# A helical minibinder against a CoA-binding domain

The surface this binder covers is part helix and part loop. It belongs to a CoA-binding domain-containing protein from Eubacteriales, and it includes a helix bearing a tyrosine and several charged side chains, a cluster of loops, and a partly hydrophobic helix near the C-terminus.

Target sequence: MNIGELMKLKNWVVIGDVSNETKYANEILNKFKLKGYMVSGIHPKGGKGIYTNLKEVPYNIEAIDLCINAKYGIEFLKEAKELGIKNVLIQPGAESDEILKYCKENSINAIENCALIQLNHI

The starting minibinder has 87 residues: MTPEERALAYFLNGEALKLYDEVMEALAKLHDENISEEERERVLELVFGIIIFLMDAQEAGQKFSPEALEVLDRITSAFHREEIKDN

Folding the sequences together gives this model.
């Protein structure tokens, strides 16, 4: 599945600092909503309207936008495997050798690209 | 003229590579081990503001050349790599 096909999936989560208006993850979440996606924010600390894990999200998650430092991102990918989530968009700088290897070994379709760039072209 | 308006002028005047050079020079300041937190925040805010301004212009109907669009994509990715280090 390429980036164009990935962006046609409708049910997403954004994992990152989504409540902070000065951060890229917040802009990505807002743009997903603007473009009509079913999307929720996830951060380890939670917050109003923000989940702390993938299991709490009340719809079938088709894709993850991974927008958090790789040291935290790997734990979310382990949860993704447990829940059978098979598609991850890895934001610039969120990758690591461990994350890419984990996705490959667990049949998770990992694409390195920027959601904001893709959403800006839709 | 604001930095955002100047960036737009670069894009409209066929000078997208000048914007690229200026943004990359600004982002390079983030690699200075002695950079103050205040200056770090100022650089990130400046570059983020430029990116969002140009994207908002596209959303409002502004057309950019293929070269300008490539520059916008490149500075967007470069900025994000620097910002995510703080997460």
């Amino acid at each position: 599945m390429n980036i164009g096909e990935l962006m046609k999936l409708k049910n997403w989560v954004v994992i990152g600092d989504v409540s902070n208006e000065t951060k890229y993850a917040n802009e990505i979440l807002n743009k997903f909503k603007l473009k009509g996606y079913m999307v929720s924010g996830i951060h380890p600390k939670g917050g109003k309207g923000i989940y702390t894990n993938l299991k709490e999200v009340p719809y079938n998650i088709e894709a993850i936008d991974l927008c958090i430092n790789a040291k935290y991102g790997i734990e979310f990918l382990k949860e993704a495997k447990e829940l059978g989530i098979k598609n991850v968009l890895i934001q610039p700088g969120a990758e690591s050798d461990e994350i890419l290897k984990y996705c490959k070994e667990n049949s998770i379709n990992a694409i390195e690209n920027c959601a904001l760039i893709q959403l800006n072209h839709i | 003229m604001t930095p955002e308006e100047r960036a737009l002028a670069y894009f409209l005047n066929g000078e997208a590579l000048k914007l690229y050079d200026e943004v990359m020079e600004a982002l390079a300041k983030l690699h200075d081990e002695n950079i103050s937190e205040e200056e770090r925040e100022r650089v990130l805010e400046l570059v983020f503001g430029i990116i969002i301004f140009l994207m908002d212009a596209q959303e409002a109907g502004q057309k950019f050349s293929p070269e300008a669009l490539e520059v916008l994509d490149r500075i967007t990715s470069a900025f994000h790599r620097e910002e995510i280090k703080d997460n």

All structures and changes in binding described here come from computational prediction, and none has been measured in an experiment. Each candidate is made from the best design so far, called the incumbent, and is compared with it.

The binder meets the target through its third and fourth helices. Helix 3 runs from target Y24 and E27 toward K35 and N120. Helix 4 passes target I117 and Y24 and reaches the loops around C67 and P92.

## The loop cluster and the face of helix 3

The first candidate carries I84N, at the end of helix 4, and is a far poorer predicted binder than the starting design. Binder I84 rests against target C67, I68, G93 and A94, a largely nonpolar patch. Asparagine is similar in size, but its amide is costly to remove from water without hydrogen-bonding partners, which may explain the loss. The candidate cannot be placed reliably on the target, so its new contacts are unknown.

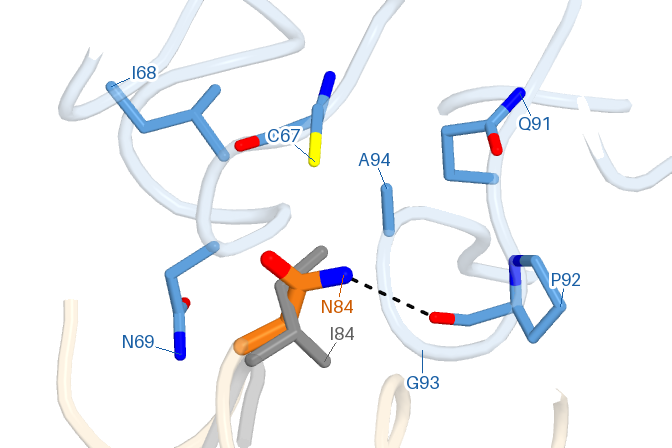
I84N beside target C67, I68, N69 and Q91 to A94, with the old side chain in gray, the new one in orange and target residues in blue. The close-ups each come from a single predicted structure, whose polar contacts are dashed; a bond that most other predictions lack is treated as absent in the text.

On helix 3, E59I is computed to be unfavorable. The glutamate forms a salt bridge with target K35, whereas isoleucine lies against target N120. A hydrocarbon contact with a polar amide is probably a poor exchange for a pair of complementary charges.

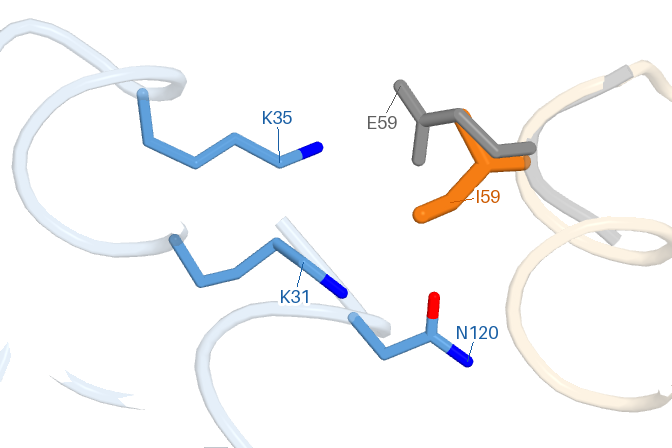
E59I with target K31, K35 and N120.

The candidate with F48G, earlier in the same helix, is expected to be a weaker binder. The phenylalanine ring leans on target Y24, and glycine keeps no lasting contact with the target. Losing the aromatic contact is a likely cause, although glycine also tends to destabilize helices. The starting design remains the incumbent.

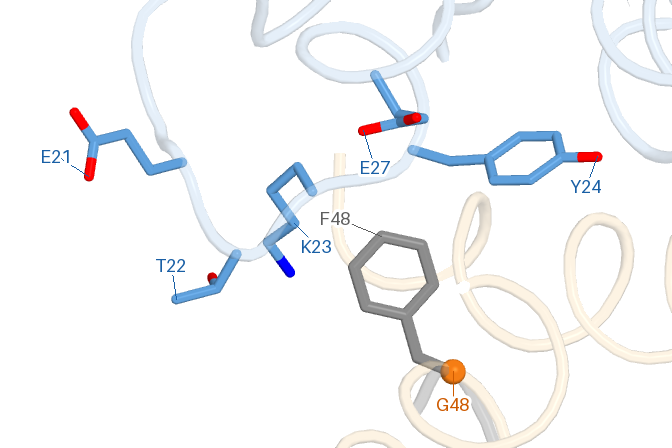
F48G with target E21 to Y24 and E27.

## Helix 4 beside target P92

S77I gives a better predicted binder. Serine at this helix 4 position touches only target P92, while isoleucine keeps that contact and also reaches target I117. Both partners are nonpolar, so the larger hydrophobic side chain plausibly fills the space between the loop and the C-terminal helix. S77I is carried forward in the new incumbent.

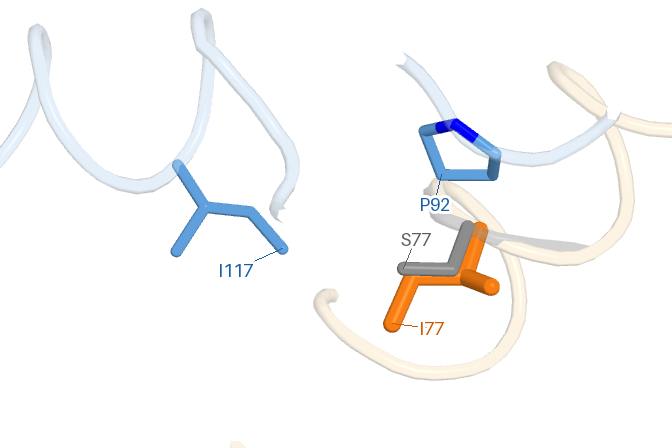
S77I with target P92 and I117.

One turn along the helix, R81T is computed to be unfavorable. Arginine lies against target P92 and pairs with the carboxylate of target E95, but threonine only grazes target P92 and G93. A salt bridge between binder D86 and target K23 also disappears. The lost contacts may contribute, as may the branch at threonine's β-carbon, which is awkward in a helix.

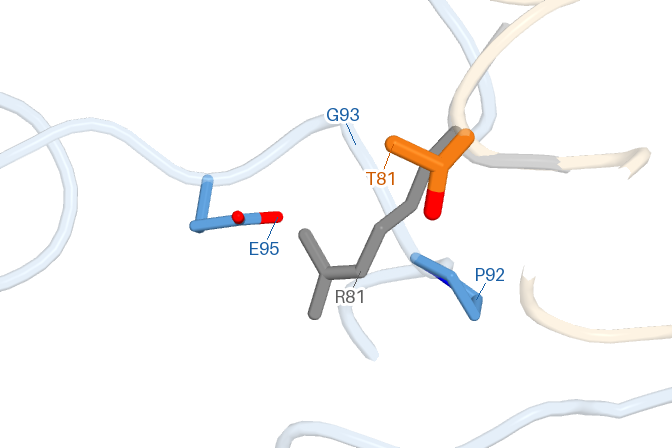
R81T with target P92, G93 and E95.

## Around target Y24

The next candidate, I51V/F79R, changes both helix 3 and helix 4 and is expected to be a stronger binder. The contacts at those positions do little to explain why: residue 51 skims target Y24 before and after, and residue 79 stays against the same ring. Elsewhere, binder F48 gains contact with target K23 and the backbone of binder I84 forms a hydrogen bond to target N69, while binder D86 loses its salt bridge to target K23. Neither substitution can be credited alone, and both join S77I in the incumbent.

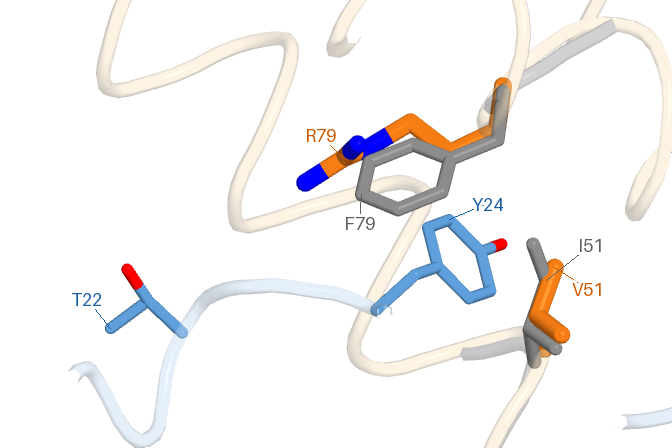
I51V/F79R with target T22 and Y24.

E83W/I84V, at the end of helix 4, makes a far poorer predicted binder. In the incumbent, E83 lies along target K23 and Y24 and hydrogen bonds to the Y24 backbone. Tryptophan leaves that site for target C67, I68, N69, G93 and A94, and bonds to the backbone of target P92. It thus takes over the patch that binder I84 occupies in the incumbent, leaving V84 only glancing contact with target N69 and G93.

This exchange of partners suggests that the end of the helix is displaced, and it shows that new contacts need not amount to a better interface. The share due to each substitution is unresolved.

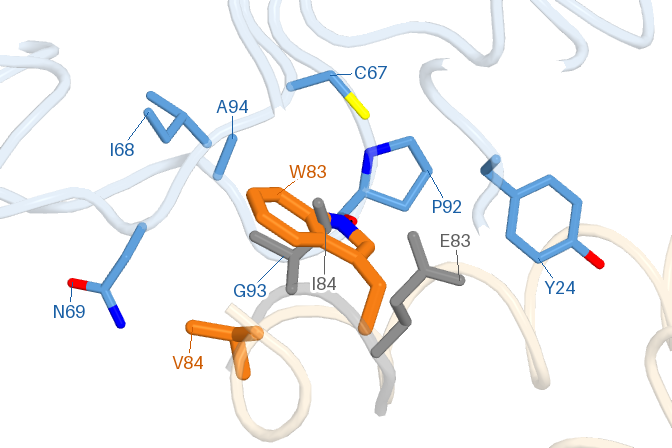
E83W/I84V with target Y24, C67 to N69 and P92 to A94.

With R79S, the design is expected to be a much stronger binder. Arginine simply rests against target Y24, whereas serine both touches the tyrosine and forms a hydrogen bond with it. Next door, binder H80 regains a hydrogen bond to the backbone of target P92 that is present in the starting design. A reasonable inference is that a small hydroxyl-bearing side chain lets helix 4 seat better than either phenylalanine or arginine allows. The incumbent now carries V51, I77 and S79.

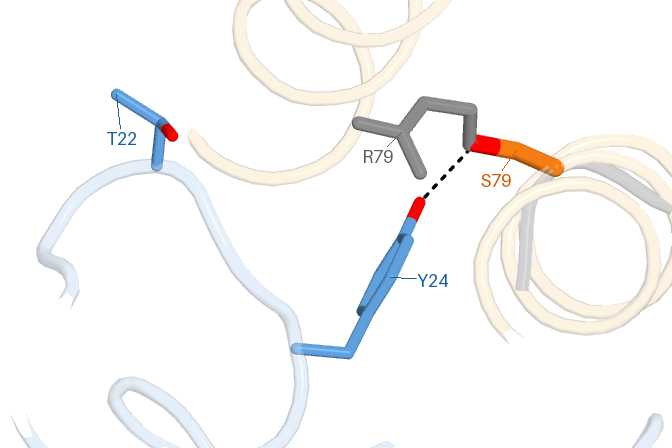
R79S with target T22 and Y24.

Back on helix 3, F48R yields a poorer predicted binder. Phenylalanine by now spreads across target T22, K23, Y24 and E27. Arginine adds a hydrogen bond to the T22 backbone and stays against T22, K23 and Y24, but it gives up E27, and binder I84 loses touch with target I68. Taken with F48G, this suggests that the site prefers a broad nonpolar ring, which a flexible charged chain does not replace.

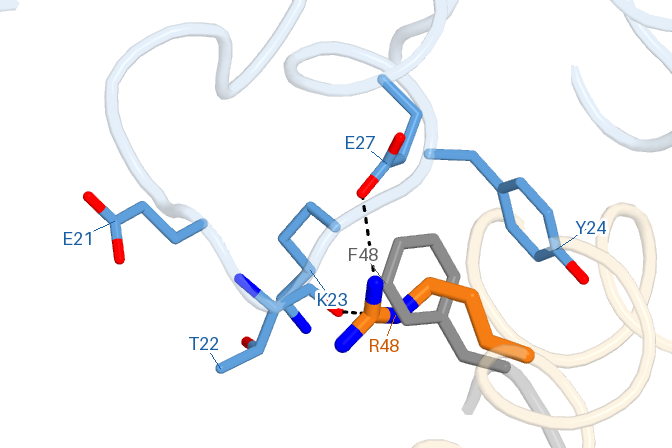
F48R with target E21 to Y24 and E27.

## Polar contacts at target E27, N120 and Q91

D56N, on helix 3, leaves predicted binding about the same. The aspartate sits close to target E27, another negative charge, and neutral asparagine only brushes target E27 and K31. Removing a like-charge pair can help an interface, but this repulsion may be mild, perhaps because water screens it. The incumbent keeps D56.

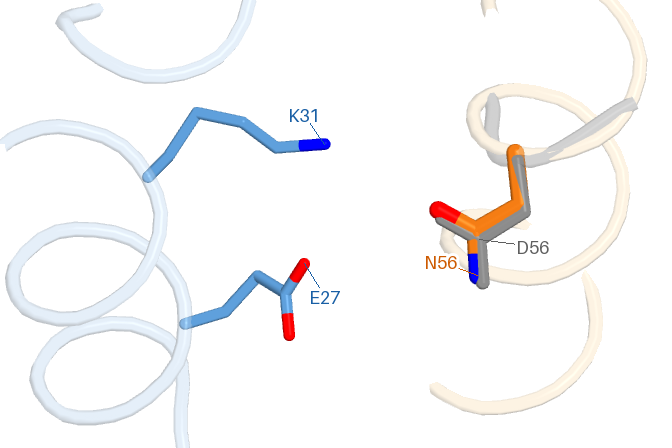
D56N with target E27 and K31.

The double substitution Q58A/H80Q is computed to be roughly neutral. On helix 3, alanine gives up the hydrogen bond from binder Q58 to target N120. On helix 4, glutamine stays against target Y24 and P92 but lacks the histidine's contact with target Q91 and its hydrogen bonds to Q91 and the P92 backbone. Hydrogen bonding to target N69 also shifts from the backbone of binder I84 and K85 to that of N87. Either the new bonds compensate or the lost ones contribute little, and neither substitution is kept.

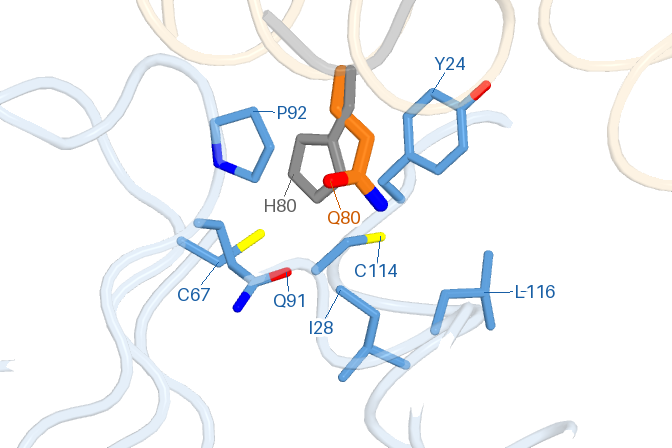
H80Q with target Y24, I28, C67, Q91, P92, C114 and L116.

H80Q alone is neither a better nor a poorer predicted binder. Here glutamine touches target Y24 and P92 and preserves a hydrogen bond to target Q91. The bond to the P92 backbone is lost, as are those from binder I84 and K85 to target N69. Glutamine appears to be an adequate polar substitute for histidine, and comparison with the previous candidate implies that Q58 adds little, at least alongside Q80. The incumbent is unchanged.

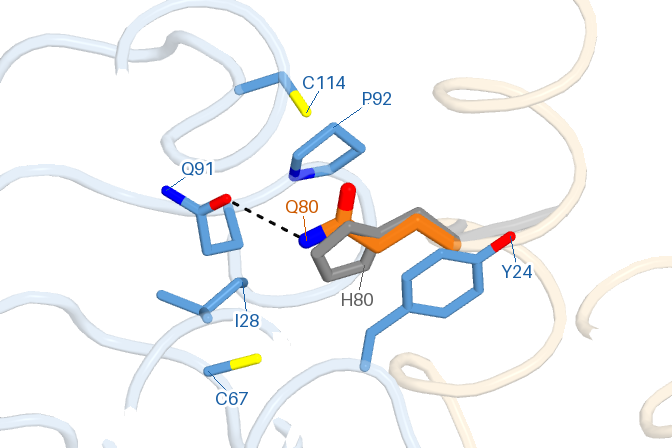
H80Q with target Y24, I28, C67, Q91, P92 and C114.

## The loop from target P92 to E95

The candidate carrying R81H/I84R on helix 4 is expected to be a weaker binder. Histidine stays against target P92 and G93 but makes no salt bridge to target E95. Arginine at position 84 retains the isoleucine's contacts with target C67, I68, G93 and A94, along with the backbone bond to N69. Meanwhile, binder H80 loses its hydrogen bonds to target Q91 and P92. A charge on a nonpolar patch could be costly even when the partners stay the same, though the two substitutions cannot be separated here.

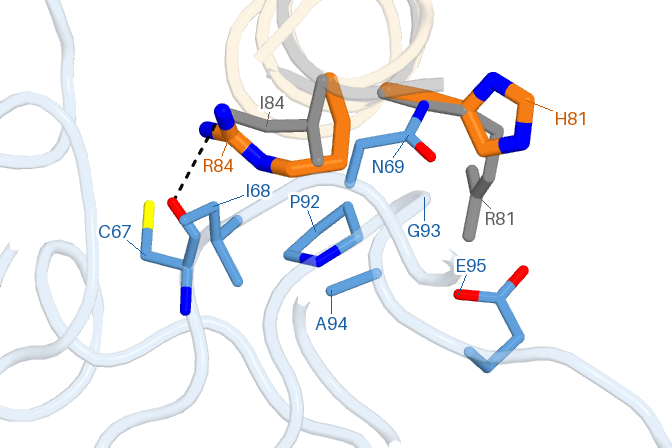
R81H/I84R with target C67 to N69 and P92 to E95.

R81S makes essentially no difference to computed binding. Serine touches target P92 but gives up both the contact with target G93 and the salt bridge to E95. That bridge therefore seems dispensable in this incumbent, and its loss is an incomplete explanation for R81T. Threonine's branched shape may matter, or the difference may arise because R81T is made in an earlier incumbent. R81 stays.

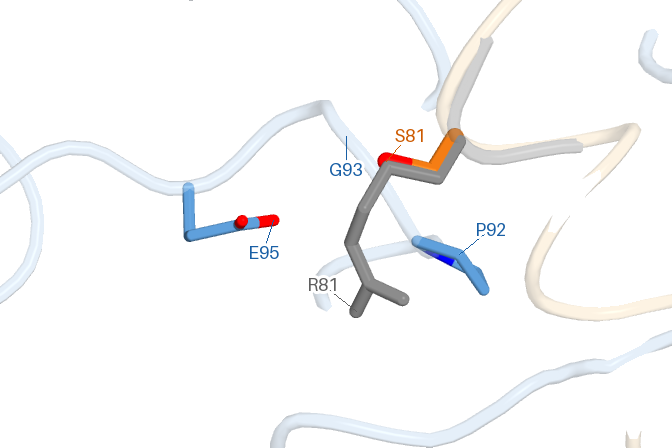
R81S with target P92, G93 and E95.

## Helix 3 against the target's helices

D56V produces a comparable predicted binder and is not carried forward. Valine removes the negative charge near target E27 and makes no persistent contact of its own, while binder E59 gains a salt bridge to target K31. Since aspartate, asparagine and valine fare alike, position 56 appears to have little influence.

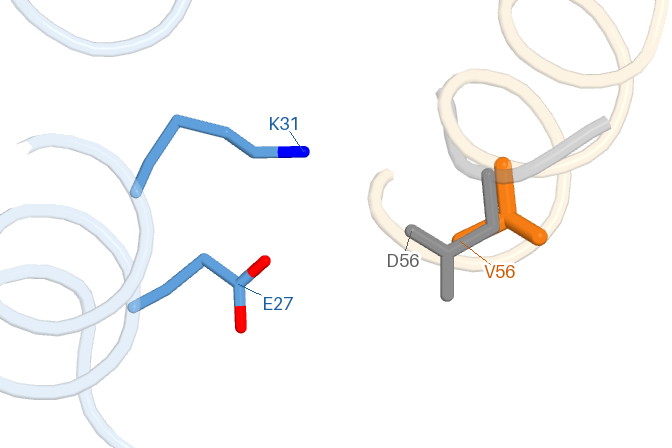
D56V with target E27 and K31.

M55H is computed to be about neutral. Methionine lies against target L116 and I117. Histidine keeps those partners and adds contact and a hydrogen bond with target N120, but binder Q58 loses its own bond to that residue. One polar interaction seems to replace another, and the incumbent keeps M55.

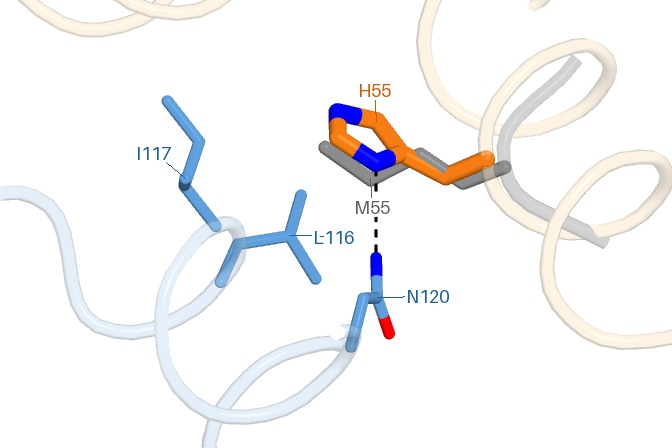
M55H with target L116, I117 and N120.

## The whole interface

The best design overall is the candidate produced by R79S. It differs from the start by I51V/S77I/F79S and is a far better predicted binder, with a confidently modelled interface.

Final sequence: MTPEERALAYFLNGEALKLYDEVMEALAKLHDENISEEERERVLELVFGIVIFLMDAQEAGQKFSPEALEVLDRITIASHREEIKDN

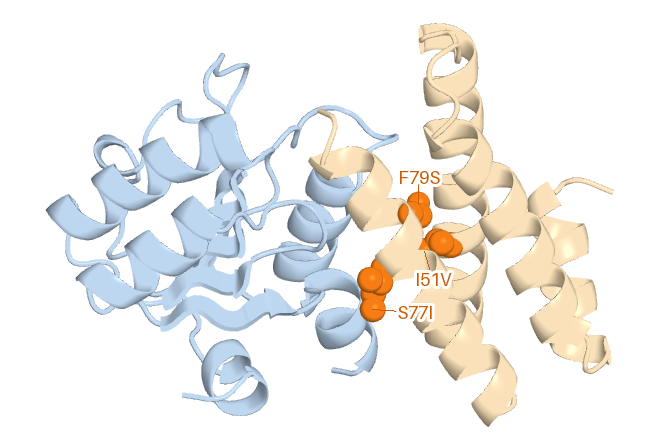
The final complex, with the target in pale blue, the binder in pale orange and the side chains that differ from the start as orange spheres.

The predictions favor a binder that surrounds target Y24 and places hydrophobic side chains on the nonpolar patches nearby. At the tyrosine, they favor an aromatic ring at binder position 48 and a small hydrogen-bonding side chain at 79. Isoleucine suits position 77, where it spans target P92 and I117, and position 84, where it covers target C67, I68, G93 and A94.

Among the polar positions, the predictions favor glutamate at binder position 59, opposite target K35, and accept histidine or glutamine at 80. Binder E83 is reasonable to keep for its bond to the target Y24 backbone, although it is never changed alone. Positions 55, 56 and 58 tolerate the substitutions tried, and 81 accepts serine as well as arginine.

The changes to avoid, by these predictions, are glycine or arginine at binder position 48, isoleucine at 59, threonine at 81 and the pair R81H/I84R. The largest computed losses come from disturbing the end of helix 4 where it meets the target's loops, either with polar asparagine at 84 or with E83W/I84V.